# Nanobody substitutions against a DtxR family repressor

The target is an iron (metal) dependent repressor of the DtxR family.

Target sequence: MGMKTAGITASKENYLKTILRLKQEKCVVRAIDIATEMNLSRPSVSTALRVLAQEDYIRLDDNRYIDFTPQGLAAALKVQERYDTLYAFLLSLGVSEAVAALDAGRMEHAISDESFSRFKELVAV

Starting nanobody, numbered sequentially along the chain: QVQLVESGGGLVQPGGSLRLSCAASGFISSYASINWVRQPPGKGLEWVSAIYWLVDITYYADSVEGRFTIIRDNDKKMVYLQMTSLKTEDTAVYYCARVEADEIPFNESVLHPEGQGTQVTVSS

Modelled complex:
């Protein structure tokens, strides 16, 4: 394990980012909302949510509503900020919206904290 | 630069209520949280509550859950701490502090109050 500071996979980050986006739109978020949003099967989503809960990124309340733990919210906000910044940067370079979304979505999982801080300085707002 | 200014403290009896205010000026990152922290007499900083700008998500220390409510008003750039059922143990200087997106606010090492704070004294 050469990355003791990374800790979380791209797949898990995508789930956390999706949950964060849904929480901005809905009062409550359930597994079906995630499955619909990500176009994934209910069993795949249930498996991923169980792993995220076991790893203390999320909690399910008594009504099976999904909430973030503080650790999970921090991870979700981190990847969301990376996506938004990289997307805006790519647009500023003249990359099309579709390609920028795809590329930012890949880059958000790979970029280091140091590199990302420089991107933030380049992108006004 | 964000500047955070606390107000609303005072002297109250046990069981009483107060609402603290945290006024933010300058830029506030959508990805950050605003936190209430307190310093009881002769003790270090103790995290109290957090609220996030991007989503209406809140967290509370066990010692205050059910009694305190953190509220934000994005239009006025204000965060409030509504305190009820106050106890003598709640006596402290209360500060608000901004925590970056990738930090977990429960860790006092990431809490850096910038204001003078507001004194809350709960005494019979």
């Amino acid at each position: 394990m050469g990355m003791k500071t990374a800790g979380i996979t791209a797949s898990k980050e995508n789930y956390l980012k999706t949950i964060l986006r849904l929480k901005q739109e809905k009062c409550v978020v359930r597994a079906i909302d995630i499955a619909t949003e990500m176009n994934l099967s209910r069993p795949s989503v249930s498996t991923a949510l169980r792993v995220l809960a076991q790893e203390d990124y999320i909690r399910l309340d008594d009504n099976r509503y999904i909430d973030f733990t503080p650790q999970g919210l921090a991870a979700a906000l981190k990847v969301q900020e990376r996506y938004d910044t990289l997307y805006a940067f790519l647009l500023s370079l003249g990359v099309s919206e579709a390609v920028a979304a795809l590329d930012a979505g890949r880059m958000e999982h790979a970029i280091s904290d140091e590199s990302f801080s420089r991107f933030k300085e380049l992108v006004a707002v | 630069q964000v500047q955070l200014v606390e107000s609303g403290g005072g002297l109250v009896q046990p069981g009483g209520s107060l609402r603290l205010s945290c006024a933010a000026s300058g830029f506030i990152s959508s990805y950050a949280s605003i936190n209430w922290v307190r310093q009881p007499p002769g003790k270090g900083l103790e995290w109290v509550s957090a609220i996030y700008w991007l989503v209406d998500i809140t967290y509370y220390a066990d010692s205050v859950e059910g009694r305190f409510t953190i509220i934000r008003d994005n239009d006025k750039k204000m965060v409030y701490l509504q305190m009820t059922s106050l106890k003598t143990e709640d006596t402290a200087v209360y500060y608000c502090a901004r925590v970056e997106a990738d930090e977990i606010p429960f860790n006092e090492s990431v809490l850096h109050p910038e204001g003078q704070g507001t004194q809350v004294t709960v005494s019979s």

All structures and binding effects described here are computed predictions, not laboratory measurements.

Trial 1. A101->D puts a carboxylate on a small binder residue that rests against target L77. The predicted effect is strongly negative, and the starting sequence remains the working design. The variant has no reliably modelled binding position, plausibly because burying a charge against leucine is costly.

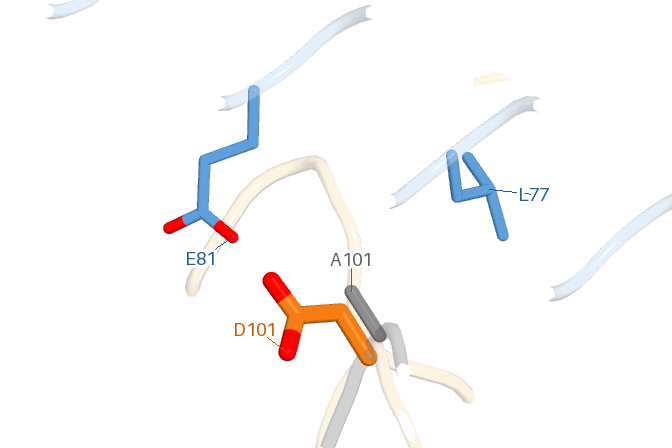
A101->D near target L77 and E81, with the old side chain in gray, the new one in orange and target residues in blue. In every panel, a dashed line is a polar contact in that particular model; a bond that most other predictions lack is treated as absent in the text.

Trial 2. Y59->V replaces a binder tyrosine that hydrogen bonds to the backbone of target F68 and T69 and lies against T69, P70 and L73. The prediction is strongly negative. No dependable complex emerges, probably because valine has neither the hydroxyl nor the reach of tyrosine.

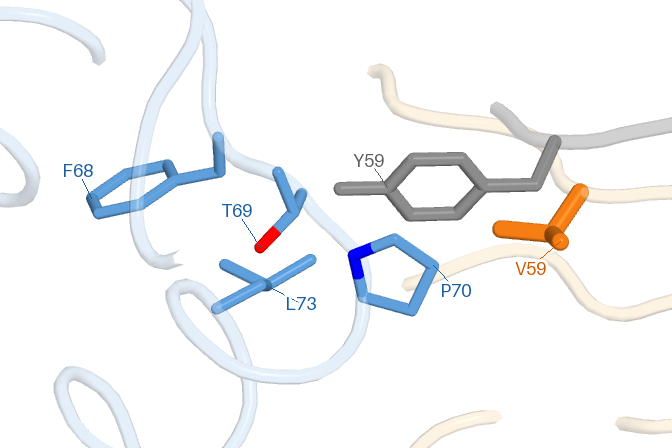
Y59->V beside target F68, T69, P70 and L73.

Trial 3. I57->L moves the branch point of a binder side chain touching target L73. This has a negative predicted effect. Leucine still meets L73, but binder Y59 loses its hydrogen bond to the target T69 backbone, suggesting that isoleucine's shape helps seat the nearby tyrosine.

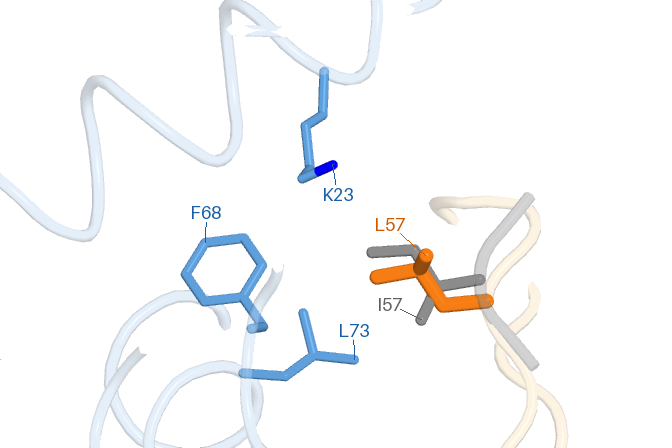
I57->L with target K23, F68 and L73.

Trial 4. D102->G removes a binder side chain that contacts target K78 and sits near the like charge of target D113. The predicted effect is positive, and G102 enters the working design. Glycine forms a backbone-to-backbone hydrogen bond with target A74. Losing the side chain likely lets the loop approach this helix, and may also relieve charge repulsion.

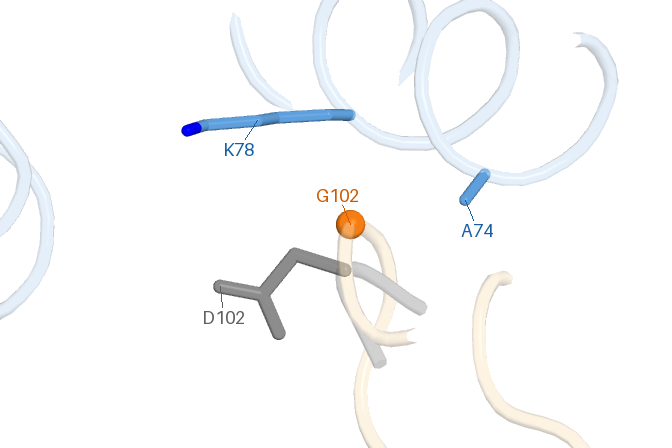
D102->G near target A74 and K78.

Trial 5. G102->W places a large ring where the binder backbone bonds to target A74. The modelled effect is negative, so glycine stays. Tryptophan lies against target K78 and the A74 bond disappears, as might be expected if a side chain holds the loop away from the helix.

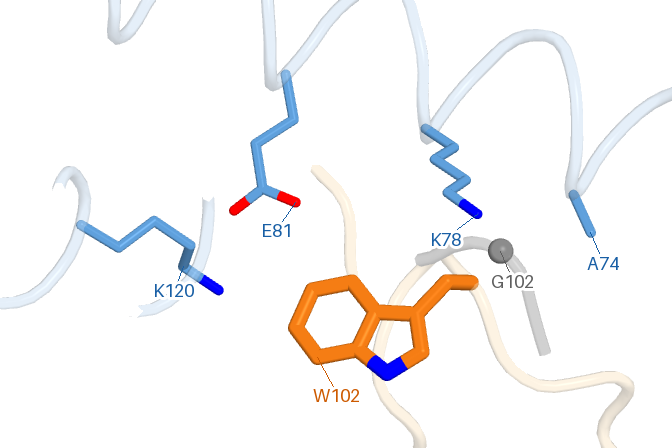
G102->W among target A74, K78, E81 and K120.

Trial 6. Y31->T shortens a binder residue that rests on target Q80, E81 and D84 and hydrogen bonds to D84. The prediction comes out negative. Threonine touches target L77, Q80 and E81 but misses D84. Binder A101 and I104 gain contacts with target E81 and P70 respectively, while binder Y59 loses its bond to the target F68 backbone. The added packing apparently cannot repay the lost hydrogen bonds.

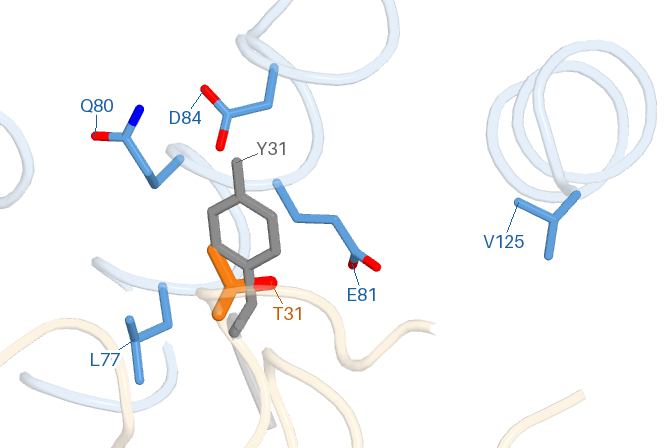
Y31->T with target L77, Q80, E81 and D84.

Trial 7. Y31->R exchanges the same tyrosine, lying along target Q80, E81 and D84, for a positively charged side chain. A large negative effect is predicted, and the binder can no longer be placed with confidence. Together with the threonine result, this suggests that the site needs a flat ring with a hydroxyl at its tip more than an opposite charge.

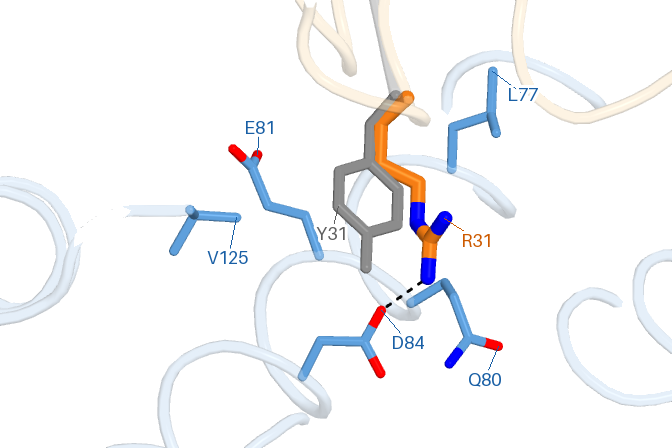
Y31->R with target L77, Q80, E81 and D84.

Trial 8. S30->R lengthens a binder residue that has no lasting contact with the target. Here the predicted effect is positive, and the working design takes on R30. Arginine forms a salt bridge with target D84. It probably helps because it reaches the acid from a previously unused position while binder Y31 stays in place.

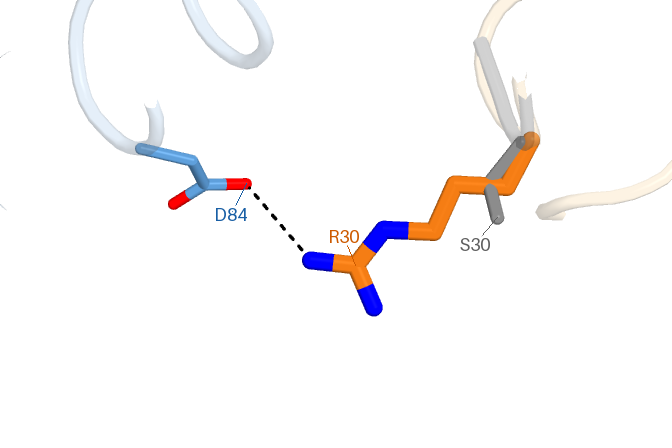
S30->R beside target D84.

Trial 9. I34->M swaps hydrophobic side chains at a binder position that does not consistently touch the target. The predicted effect is essentially neutral, and I34 is retained. Methionine does not engage the target either, which likely explains the indifference.

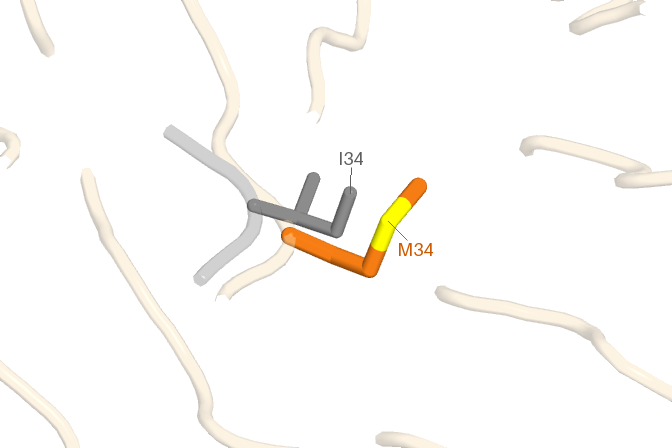
I34->M, with no target residue close enough to be drawn.

Trial 10. L54->S puts a small polar residue where the binder meets target L20, Q24 and L77. The computed effect is strongly negative. Serine only grazes Q24 and reaches neither leucine, so lost hydrophobic packing is the likely cause.

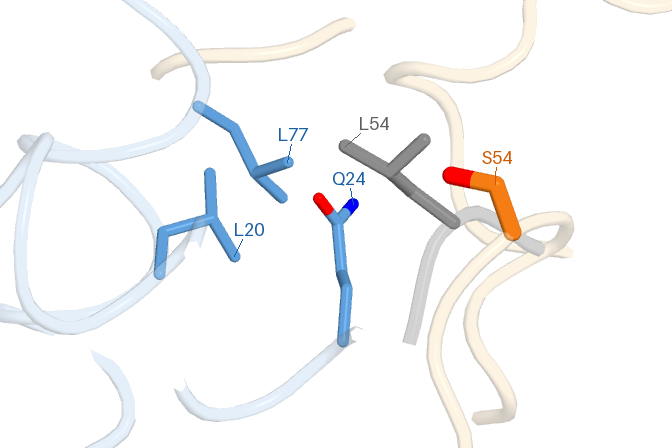
L54->S near target L20, Q24 and L77.

Trial 11. F106->T removes a binder ring that sits against target P70. The substitution is positive in the prediction and joins the working design. Threonine makes no persistent target contact, but binder I104 now settles against P70. The smaller residue may let the loop present I104 more favorably, though the contacts alone do not establish why this exchange helps.

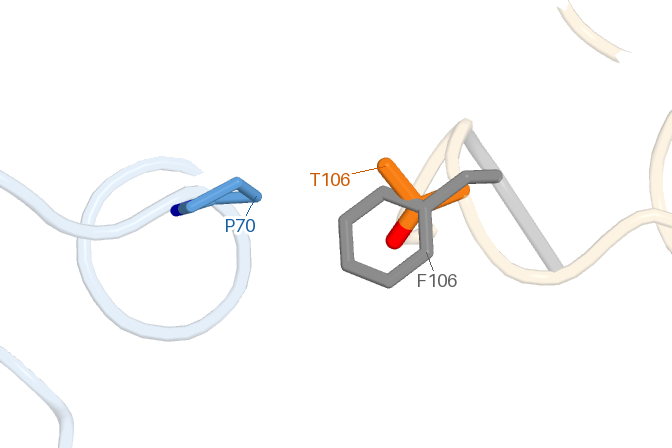
F106->T beside target P70.

Trial 12. V55->Y enlarges a binder residue nestled against target L20 and Q24. Its predicted effect is strongly negative. Tyrosine keeps both contacts and adds a hydrogen bond to Q24, but binder L54 loses its packing with target Q24 and L77. The ring seems to displace a neighbor worth more than the new bond.

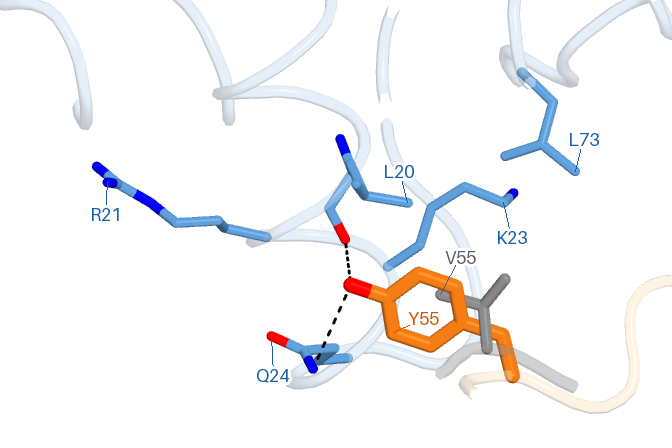
V55->Y among target L20, R21, K23, Q24 and L73.

Trial 13. G102->W is applied to the working design that now carries R30 and T106, where glycine still bonds to the target A74 backbone. The prediction is negative, as in trial 5. Tryptophan again trades that bond for contact with target K78, suggesting that the preference for glycine is local.

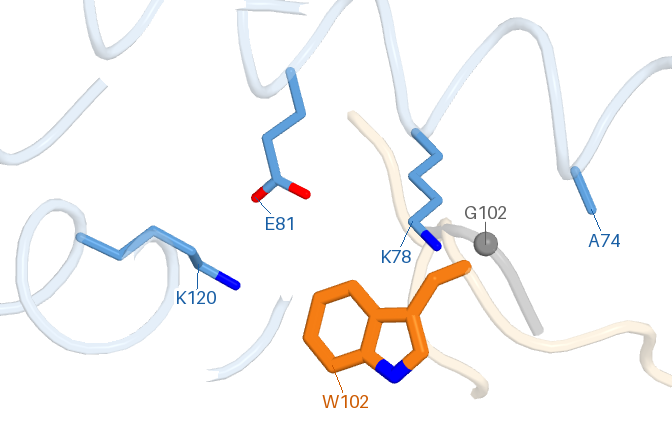
G102->W with target A74, K78, E81 and K120.

Trial 14. Y59->T sets a short hydroxyl-bearing side chain where the binder bonds to the backbone of target F68 and T69 and covers T69, P70 and L73. A negative effect is predicted. Threonine holds no stable contact with the target, so a hydroxyl appears to be of little use without the ring's reach.

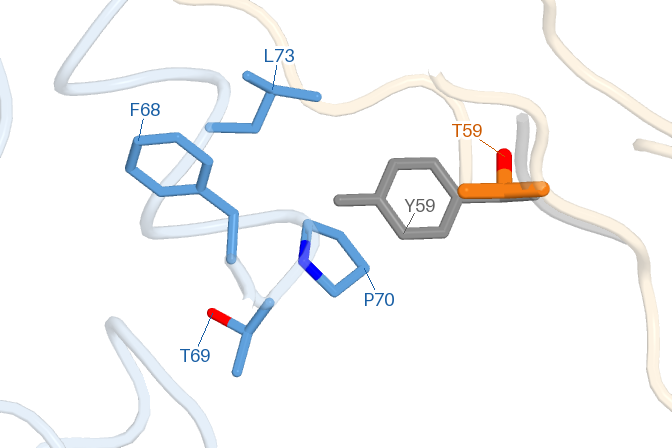
Y59->T near target F68, T69, P70 and L73.

Trial 15. Y59->V is made in the current working design, whose tyrosine has those same contacts with target F68, T69, P70 and L73. The modelled effect is negative, though the drop is smaller than in trial 2. Valine falls out of contact with the target. The substitutions adopted since then may cushion the loss, but none can be singled out.

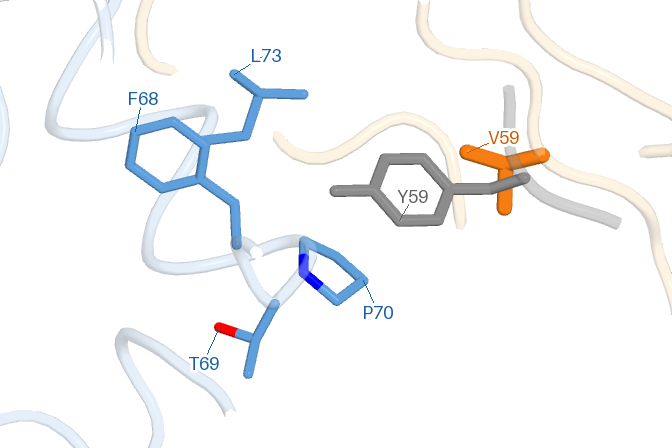
Y59->V with target F68, T69, P70 and L73.

Trial 16. V55->M brings a longer, flexible side chain to the binder's contact with target L20 and Q24. The predicted effect is negative, and valine stays. Methionine keeps those contacts and adds target K23, while binder L54 loses target L77. As with tyrosine, extra bulk here appears to unsettle L54.

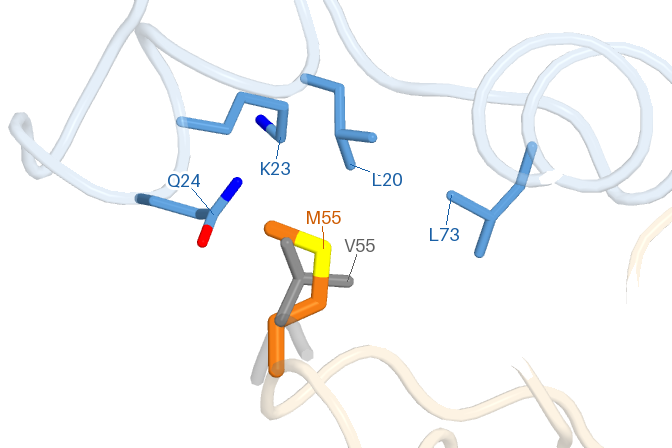
V55->M near target L20, K23, Q24 and L73.

The best design overall carries S30->R/D102->G/F106->T. Relative to the start, the combined predicted effect is strongly positive, and the interface is modelled with confidence.

Final sequence: QVQLVESGGGLVQPGGSLRLSCAASGFISRYASINWVRQPPGKGLEWVSAIYWLVDITYYADSVEGRFTIIRDNDKKMVYLQMTSLKTEDTAVYYCARVEAGEIPTNESVLHPEGQGTQVTVSS

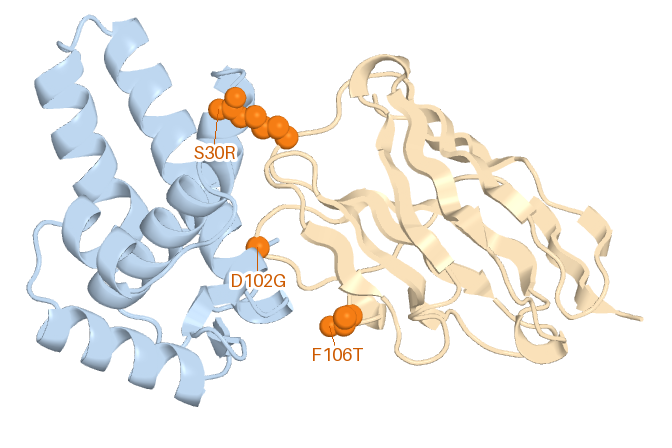
The final complex, with the target in pale blue, the binder in pale orange and side chains that differ from the start as orange spheres.

The predictions favor a binder that covers the target's helical leucines, L20, L73 and L77, with closely fitting hydrophobic side chains. On the binder, that means leucine at 54, compact valine at 55, isoleucine at 57 and small, uncharged alanine at 101. Binder Y52 also lies against target L73 and L77, although no trial tests it.

Around this patch, the favored polar contacts appear to depend on reach. Binder Y59 bonds to the backbone of target F68 and T69, where a strand gives way to a loop, while binder Y31 and R30 engage target D84 through a hydrogen bond and a salt bridge. Glycine is preferred at binder position 102, where the backbone meets target A74. Threonine is preferred to phenylalanine at 106, with binder I104 covering target P70 and Q71.

The predictions disfavor shortening binder Y31 or Y59, putting arginine at 31 or aspartate at 101, making 54 small and polar, and adding bulk at 55 or 102. A new contact is best judged by what happens around it, since several variants gain one, lose an existing hydrogen bond or a neighbor's packing, and are predicted to bind less well.